Student: The target is an Lcl C-terminal domain-containing protein from Bacteroidota, possibly just one domain of it. Its sequence is: MEIGEAYQGGIIAYILQPGDEGYDTKVTHGIIAAPVDQSTGIQWYNGSYTTTGVTGTALGTGQANTTAIVNSQGSGSYAAQLCNDLVLNDYDEWYLPSKDELNKLYLNREAIGGFLISVLYWSSTENAALYAWTHDLNGFQVFNIKDLRLRVRAVRTF

The starting binder, a 64-residue minibinder, is: MSEEEREAYKAFAEGEIEIDEQRLYELDDGTVIKLSFIEKYVFVFVRDENGAESRSVEPREDFE

Predicted complex (target, then binder):
């Protein structure tokens, strides 16, 4: 089992290492990236600039972040809802990656494939009522205004 | 940032404008600086050694 291998409806994007939260010496765990971007341009917010209180940055926090965003913002056309509603390749536990999970996708971007460089991808990590974290998949993360229409690559854990 | 600068940044962020050039610098202390040259602007991103990040937009002429 290796990064870039097709597995469970996607592509292995990261494999937990010793020291990572949730690492298990007997069971391999990791992150699966969807094979393609789920949107080429979608906003983070629901149309209102309110805090969701979602601050999880770390590896392993993206699913909880995604659920919390949807619970806070309700139904709508936005990044977290898109991932939360996604059924792809018979799997339905897709989520918007956290800031640090998205950085793992960046580090392994060549093996995963299908990313555009120098355009921005949303993470599920909020910065403030106005801002959420993004990654340019070229080595840089910045927070941006939630109304920007940015790219989304959904992930899931295994 | 001016209204014109904000519109340029939005177009860049949403992928509507192609980048002419990017320069990436890693300093000895771990600070990373990225310059993105787009038309008459340079978008400057800095991440210091502690992970603190900032951004600005500057006239391209200031870098030539």
């Amino acid at each position: 089992m290796e990064i870039g291998e097709a597995y469970q409806g996607g592509i292995i994007a990261y494999i937990l290492q010793p020291g990572d939260e949730g690492y298990d010496t007997k069971v391999t765990h990791g992150i699966i990236a969807a094979p393609v971007d789920q949107s080429t341009g979608i906003q983070w917010y629901n149309g209102s600039y309110t805090t969701t209180g979602v601050t999880g940055t770390a590896l392993g926090t993206g699913q909880a972040n995604t659920t919390a965003i949807v619970n806070s913002q309700g139904s709508g056309s936005y990044a977290a809802q898109l991932c939360n509603d996604l059924v792809l390749n018979d799997y339905d536990e897709w989520y918007l990656p956290s800031k640090d999970e998205l950085n793992k996708l960046y580090l392994n971007r060549e093996a995963i494939g299908g990313f555009l460089i120098s355009v921005l991808y949303w993470s599920s990590t909020e910065n403030a009522a106005l801002y959420a974290w993004t990654h340019d998949l070229n080595g840089f993360q910045v927070f941006n205004i939630k109304d920007l229409r940015l790219r989304v690559r959904a992930v899931r854990t295994f | 940032m001016s209204e014109e600068e904000r519109e340029a940044y939005k177009a860049f962020a949403e992928g509507e404008i192609e980048i002419d050039e990017q320069r990436l610098y890693e300093l000895d202390d771990g600070t990373v600086i990225k310059l993105s040259f787009i038309e008459k602007y340079v978008f400057v991103f800095v991440r210091d050694e502690n992970g603190a990040e900032s951004r600005s937009v500057e006239p391209r002429e200031d870098f030539e």

Which site are we looking at?

Tutor: A patch of the target comprising strand residues Trp133 and Gln141 to Asn144, with loop residues Ile117 to Leu120, Asp136 to Phe140 and Asp147 to Leu150. The starting binder has no reliable placement on the target. Every structure and binding effect we discuss is computed, not measured. Each trial makes substitutions in the binder and is compared with the parent sequence, the best design so far.

Student: The first trial changes Tyr9 to Arg, Ala13 to Val and Phe45 to Trp. Would you keep this variant or drop it?

Tutor: Drop it; predicted binding suffers. Positions 9 and 13 lie in the binder's helix and 45 in its third strand. Neither version docks convincingly, so contacts offer no explanation.

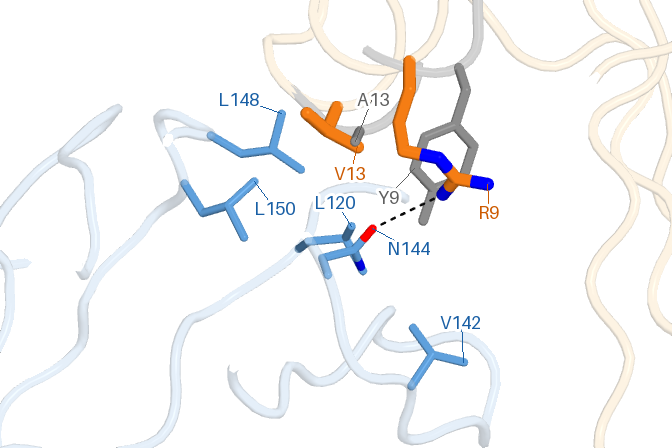
Ala13 to Val and Tyr9 to Arg with target Leu120, Asn144 and Leu148; old side chains are gray, new ones orange and target residues blue. Throughout, dashed lines are the polar contacts of just the one model drawn; only those that persist from model to model count as bonds in the text.

Student: Does Glu14 to Leu strengthen or weaken the complex?

Tutor: It is predicted to weaken it. A helix acid becomes hydrophobic, but with the placement still uncertain, no lost contact can be named.

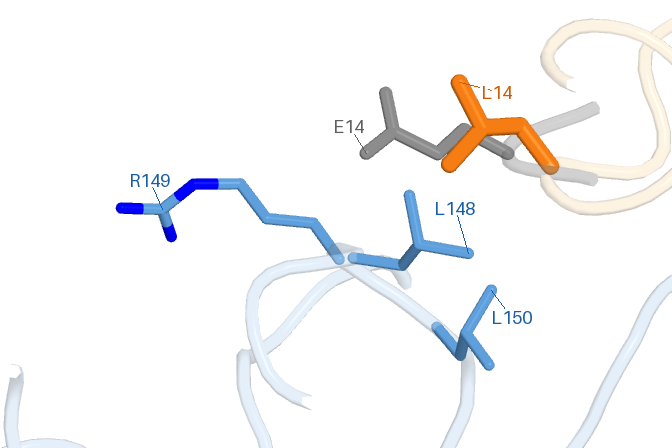
Glu14 to Leu with target Leu148, Arg149 and Leu150.

Student: Do Ala13 to Ser, Lys34 to Ala and Arg55 to Lys strengthen binding?

Tutor: No, predicted binding gets weaker. The helix gains a hydroxyl, the second strand loses a charge and the fourth keeps one. No dependable pose emerges to tell these effects apart.

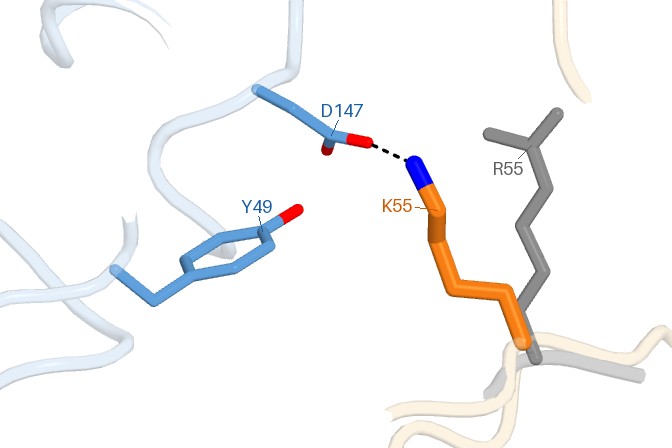
Arg55 to Lys with target Tyr49 and Asp147, the old binder overlaid on the new pose.

Student: Assume we change Arg47 to Val. Is binding predicted to drop?

Tutor: No, it's predicted to stay about level. Valine generally suits strands, but putting it in the third strand leaves the docking unresolved. The parent sequence stays.

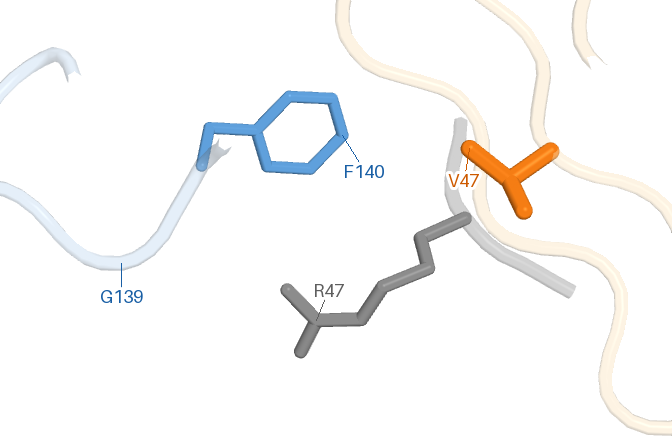
Arg47 to Val with target Gly139 and Phe140.

Student: Would you keep or drop Glu14 to Gln, Phe45 to Ala and Val46 to Leu?

Tutor: Either way; predicted binding hardly shifts, so the parent sequence stands. Even removing an aromatic ring goes unnoticed in this combination, perhaps because there is no settled interface to disturb.

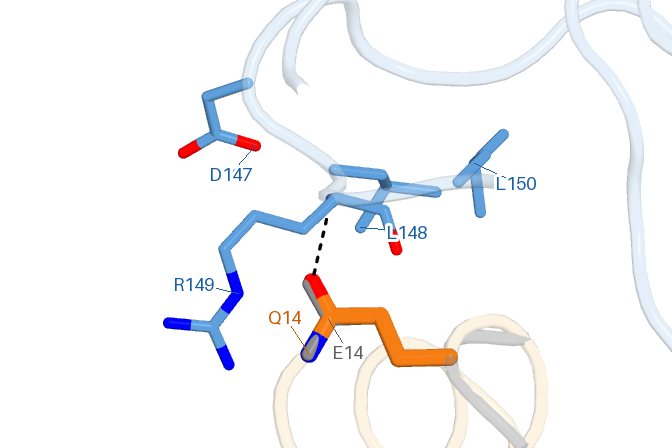
Glu14 to Gln with target Asp147, Leu148 and Arg149.

Student: Do Tyr9 to His, Lys10 to Glu and Phe45 to Val strengthen or weaken the complex?

Tutor: They weaken it in the prediction. Two side chains shrink and a helix charge reverses, but without a credible pose, none can be singled out.

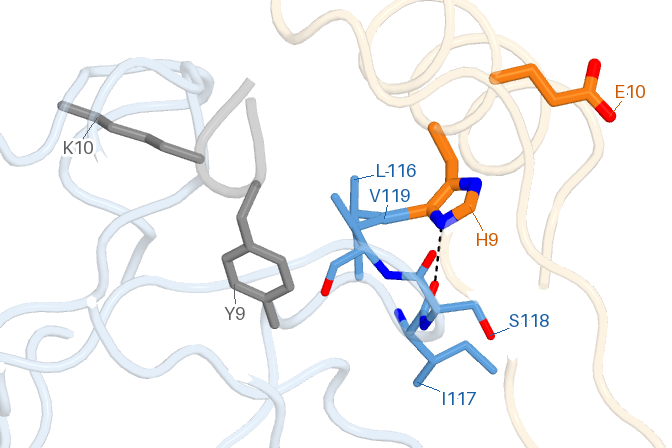
Tyr9 to His and Lys10 to Glu with target Leu116 to Val119, the old binder overlaid on the new pose.

Student: Do Ala13 to Lys, Glu53 to Arg and Arg55 to Phe strengthen binding?

Tutor: No, binding is expected to get weaker. The helix gains a positive charge, while the fourth strand takes a charge reversal and a ring. Where they meet the target remains unclear.

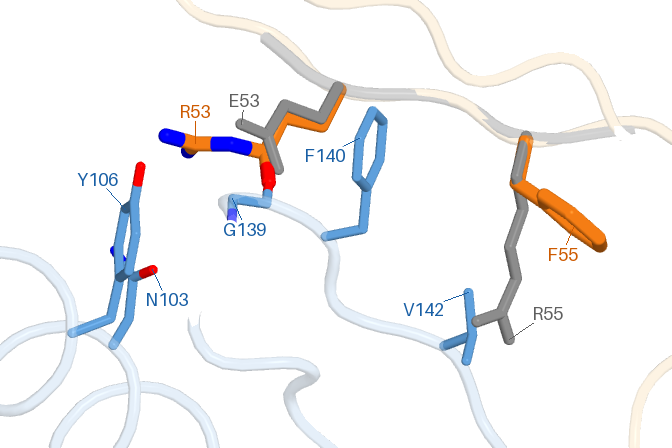
Glu53 to Arg and Arg55 to Phe with target Tyr106, Phe140 and Val142, the old binder overlaid on the new pose.

Student: Suppose we change Glu14 to Lys. Is binding predicted to drop?

Tutor: Yes, it is. Both leucine and lysine fare worse here on their own, while glutamine passes in a combination. That hints at a preference for glutamate or something similar, though this trial has no trustworthy contacts to confirm it.

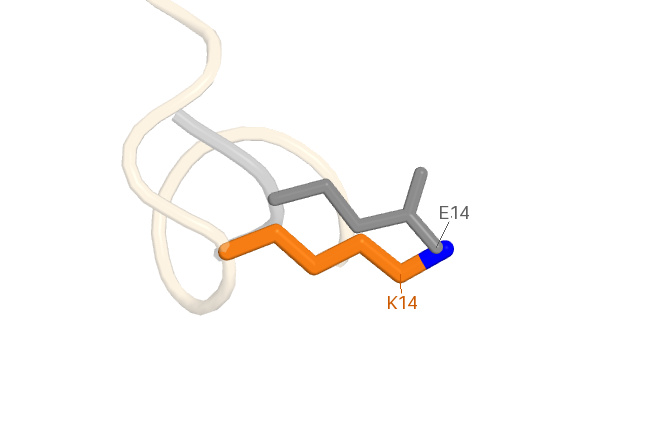
Glu14 to Lys, the old binder overlaid on the new pose, with no target residue close enough to draw.

Student: Would you keep or drop Gly15 to Tyr with Lys34 to Tyr?

Tutor: Drop it; modelled binding suffers. A ring replacing a loop glycine could strain the backbone, but that is a guess: the second strand changes too, and the binder still finds no definite position.

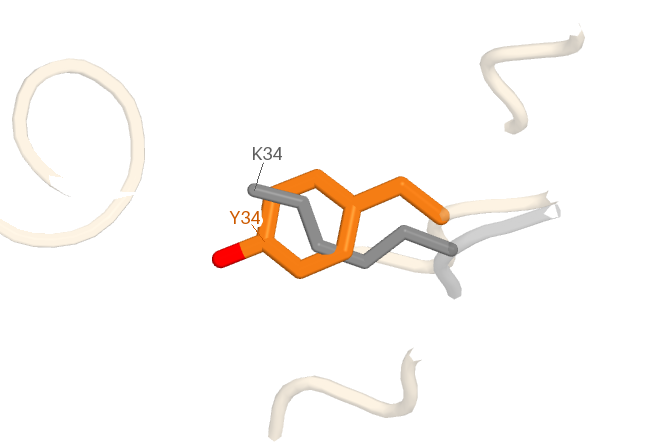
Lys34 to Tyr, the old binder overlaid on the new pose, with no target residue within drawing range.

Student: Do Lys10 to Arg and Glu53 to Gln strengthen or weaken the complex?

Tutor: They are predicted to strengthen it, and the binder now has a well-defined pose. Arg10, in the helix, forms a salt bridge with target Asp147 and rests against Leu148. Gln53, in the fourth strand, packs against target Gln141 and hydrogen-bonds to its backbone. An amide can donate to a backbone carbonyl where glutamate cannot, which may help, though the two substitutions share the credit. Both enter the parent sequence.

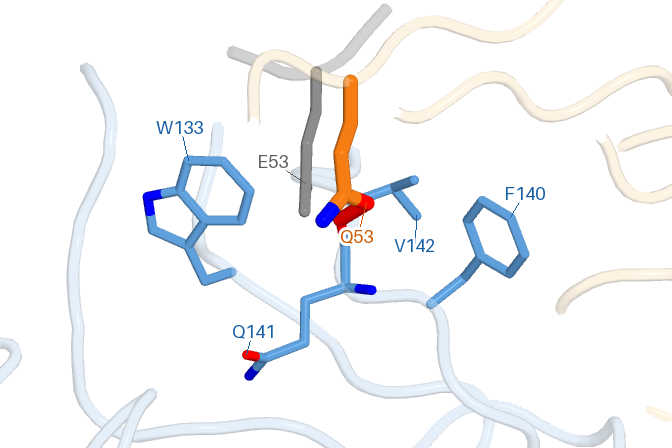
Glu53 to Gln with target Trp133, Phe140, Gln141 and Val142.

Student: Do Val46 to Asn and Arg55 to Lys strengthen binding?

Tutor: No, predicted binding stays about the same. Position 46 only grazes target Phe140 either way. Lys55 keeps arginine's hydrogen bond to the target's Phe143 backbone and adds one to Asn144, while binder Ile19 loses touch with target Ser118. Neither substitution is carried forward.

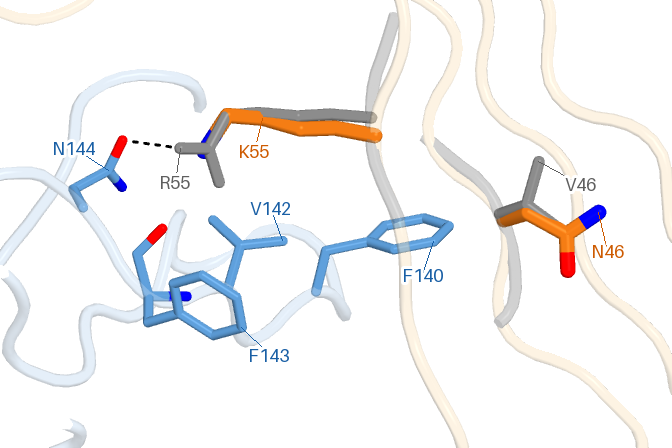
Arg55 to Lys and Val46 to Asn with target Phe140, Phe143 and Asn144.

Student: Assume we change Gln22 to Arg, Lys34 to Ser and Ile38 to Ala. Is binding predicted to drop?

Tutor: No, it's predicted to rise sharply, and all three join the parent sequence. In the first strand, Gln22 hydrogen-bonds to target Ser118. Arg22 instead bonds to the backbones of target Ile117 and Asp136, forms a salt bridge with Asp136 and packs against Asn138. Ser34 gives up lysine's salt bridge to Asp136 but hydrogen-bonds to Asp136 and Asn138, still touching Phe140.

Binder Arg23 also gains a backbone hydrogen bond to target Asn138, and binder Leu24 settles against target Gly139. Loop position 38 has no lasting contact before or after. Plausibly the small serine makes room for arginine to take over the acid, but this trial cannot divide the credit.

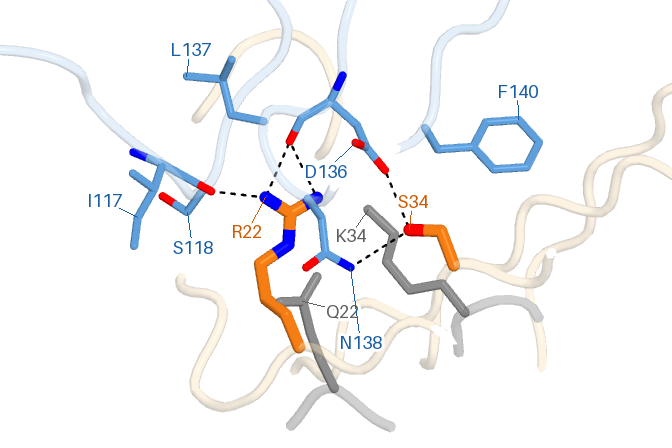
Gln22 to Arg and Lys34 to Ser with target Ile117, Asp136, Asn138 and Phe140.

Student: Would you keep or drop Tyr9 to Ser, Arg23 to His and Arg55 to Asp?

Tutor: Drop it; predicted binding suffers badly. In the parent sequence, Tyr9 and Arg55 hydrogen-bond to target Asn144, Arg55 also bonds to the Phe143 backbone, and Arg23's backbone holds Asn138. None of the replacements keeps a stable contact. The pose shifts, and binder Arg10, Ile19 and Arg22 lose their links to target Asp147, Ser118 and Ile117, respectively. Serine and aspartate may simply be too short to reach.

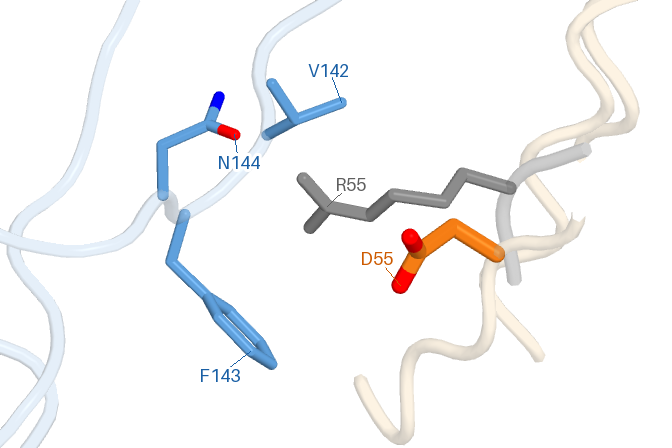
Arg55 to Asp with target Val142, Phe143 and Asn144.

Student: Do Leu35 to Ser and Gln53 to Phe strengthen or weaken the complex?

Tutor: They weaken it greatly in the prediction, and the defined pose disappears. Gln53 lies against target Trp133 and Phe143, so a ring might seem suitable, but phenylalanine's side chain cannot hydrogen-bond to the Gln141 backbone. Leu35, in the second strand, scarcely meets target Asn138, yet its loss could unsettle the binder's fold.

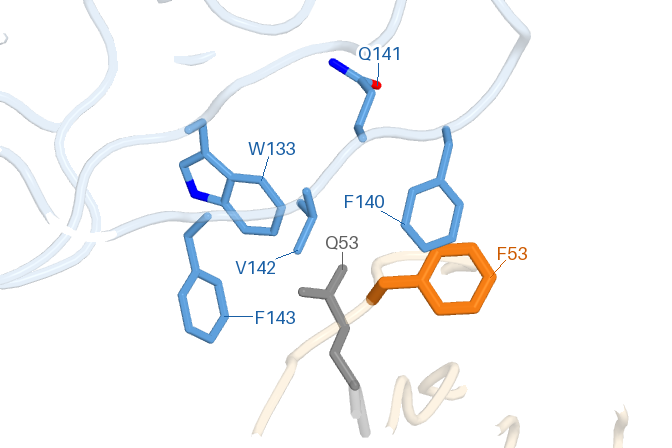
Gln53 to Phe with target Trp133, Gln141 and Phe143.

Student: Does Ser34 to Ala strengthen binding?

Tutor: No, predicted binding gets much weaker. Alanine still packs against target Phe140 but loses the hydrogen bonds to Asp136 and Asn138. Binder Arg22 also loses its bonds to the target backbone, and Ile19 leaves target Ser118. New contacts, from binder Leu24 to target Phe140 and binder Arg47 to the target's Gly139 backbone, don't compensate. Only a hydroxyl is removed, so it appears to organize this whole polar cluster.

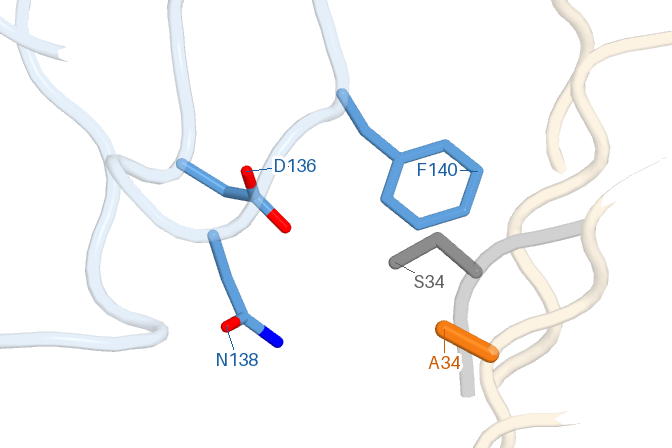
Ser34 to Ala with target Asp136, Asn138 and Phe140.

Student: Suppose we change Arg22 to Glu, Phe45 to Leu and Val46 to Asp. Is binding predicted to drop?

Tutor: Yes, steeply, with no reliable pose left. An acid replaces the arginine that pairs with target Asp136, which probably causes repulsion. The Phe45 ring, which covers target Asp136, Phe140 and Val142, also goes, and peripheral position 46 gains a charge. Any of these could contribute.

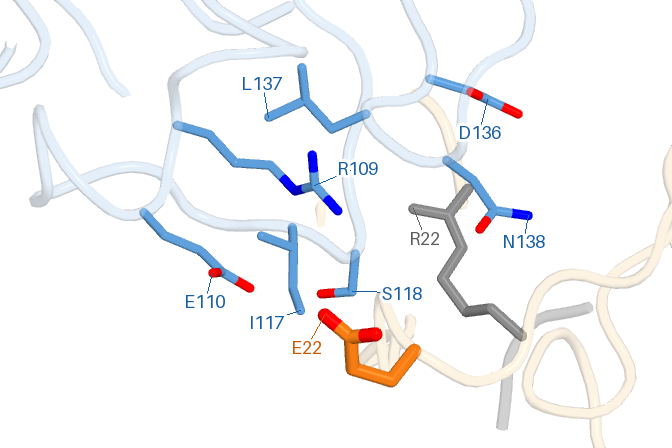
Arg22 to Glu with target Ile117, Asp136 and Asn138, the variant overlaid on the earlier pose.

Student: Would you keep or drop Arg10 to Val, Arg22 to His and Phe45 to Val?

Tutor: Drop it; expected binding suffers heavily. Val10 still touches target Leu148, His22 touches Asn138 and Val45 touches Phe140, but the salt bridges to Asp147 and Asp136 vanish. So do the hydrogen bonds of binder positions 22, 23 and 34. Binder Leu24 and Arg47 find new contacts, yet these seem a poor exchange for the polar network.

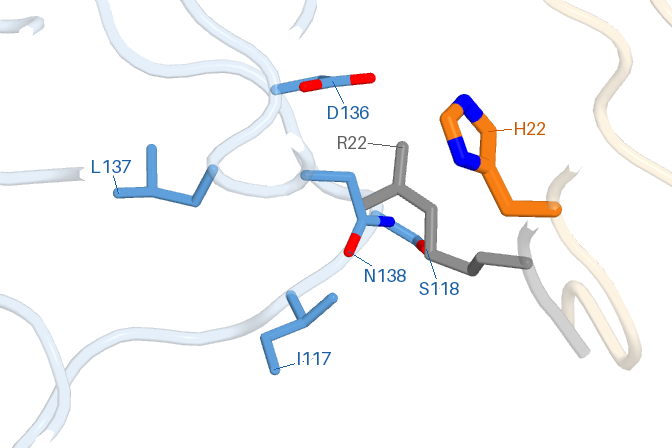
Arg22 to His with target Ile117, Asp136 and Asn138.

Student: Do Ala13 to Met, Arg47 to Leu and Arg55 to Val strengthen or weaken the complex?

Tutor: They are predicted to weaken it severely, and the docking becomes uncertain. Ala13 sits against target Leu120, where methionine may be too bulky. Arg47 packs against target Phe140, which leucine might not reproduce, and valine cannot replace Arg55's hydrogen bonds to target Phe143 and Asn144. Their separate effects are unknown.

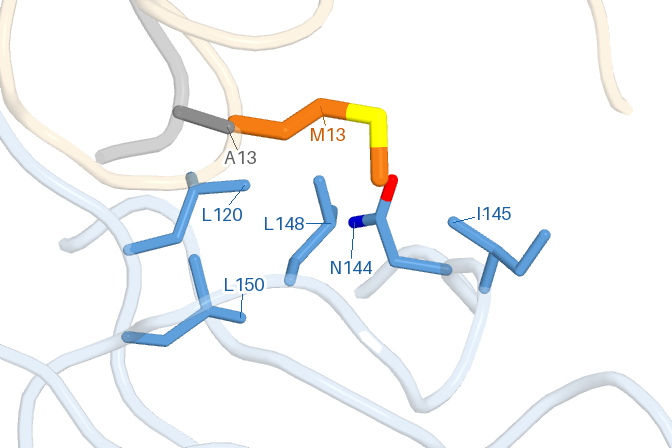
Ala13 to Met with target Leu120, Leu148 and Leu150, the variant overlaid on the earlier pose.

Student: Does Val46 to Asn, on its own, strengthen binding?

Tutor: Yes, it strengthens predicted binding and is kept. Both residues merely brush target Phe140, so the contacts don't explain the gain. Its earlier neutral result comes with Lys55 and a different parent sequence, so context may matter.

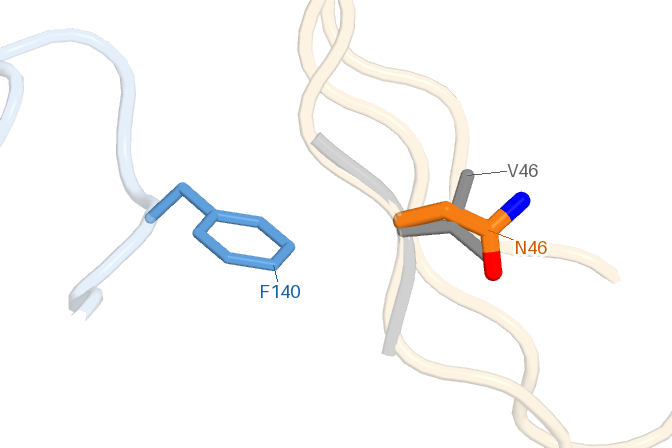
Val46 to Asn with target Phe140.

Student: Which design is best overall?

Tutor: That one, with a confidently modelled interface and far better predicted binding than the start. It carries Lys10 to Arg, Gln22 to Arg, Lys34 to Ser, Ile38 to Ala, Val46 to Asn and Glu53 to Gln: MSEEEREAYRAFAEGEIEIDERRLYELDDGTVISLSFAEKYVFVFNRDENGAQSRSVEPREDFE

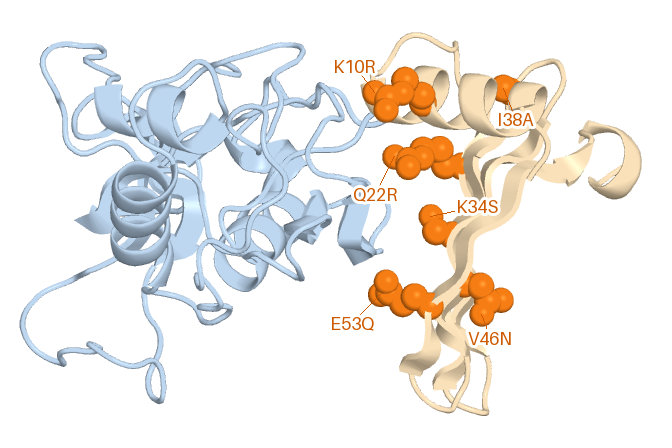
The whole final complex, with the target pale blue, the binder pale orange and side chains that differ from the start as orange spheres.

Student: What does this target want from a binder?

Tutor: The predictions favor a polar cluster around target Asp136 and Asn138: a long, positive arginine at binder position 22, a small hydroxyl at 34 and the backbone of 23. Ser34 has the most direct support. Beside it, binder Val32, Phe45 and Arg47 pack against target Phe140. Along the target's strand, they favor hydrogen-bond donors with reach: glutamine at 53 for the Gln141 backbone, arginine or perhaps lysine at 55 for Phe143 and Asn144, and tyrosine at 9 for Asn144.

In the helix, they favor arginine at 10 for target Asp147, a small alanine at 13 against Leu120, and glutamate at 14, which in the final model packs against target Arg149 and bonds to its backbone. Asparagine is preferred at 46, for unclear reasons.

The predictions argue against alanine at 34, and against leucine or lysine at 14. Less certainly, since those trials combine substitutions, they discourage acids at 10, 22 or 55, bulk at 13, shrinking Phe45, and trading the hydrogen-bonding side chains at 53 and 55 for hydrophobic ones.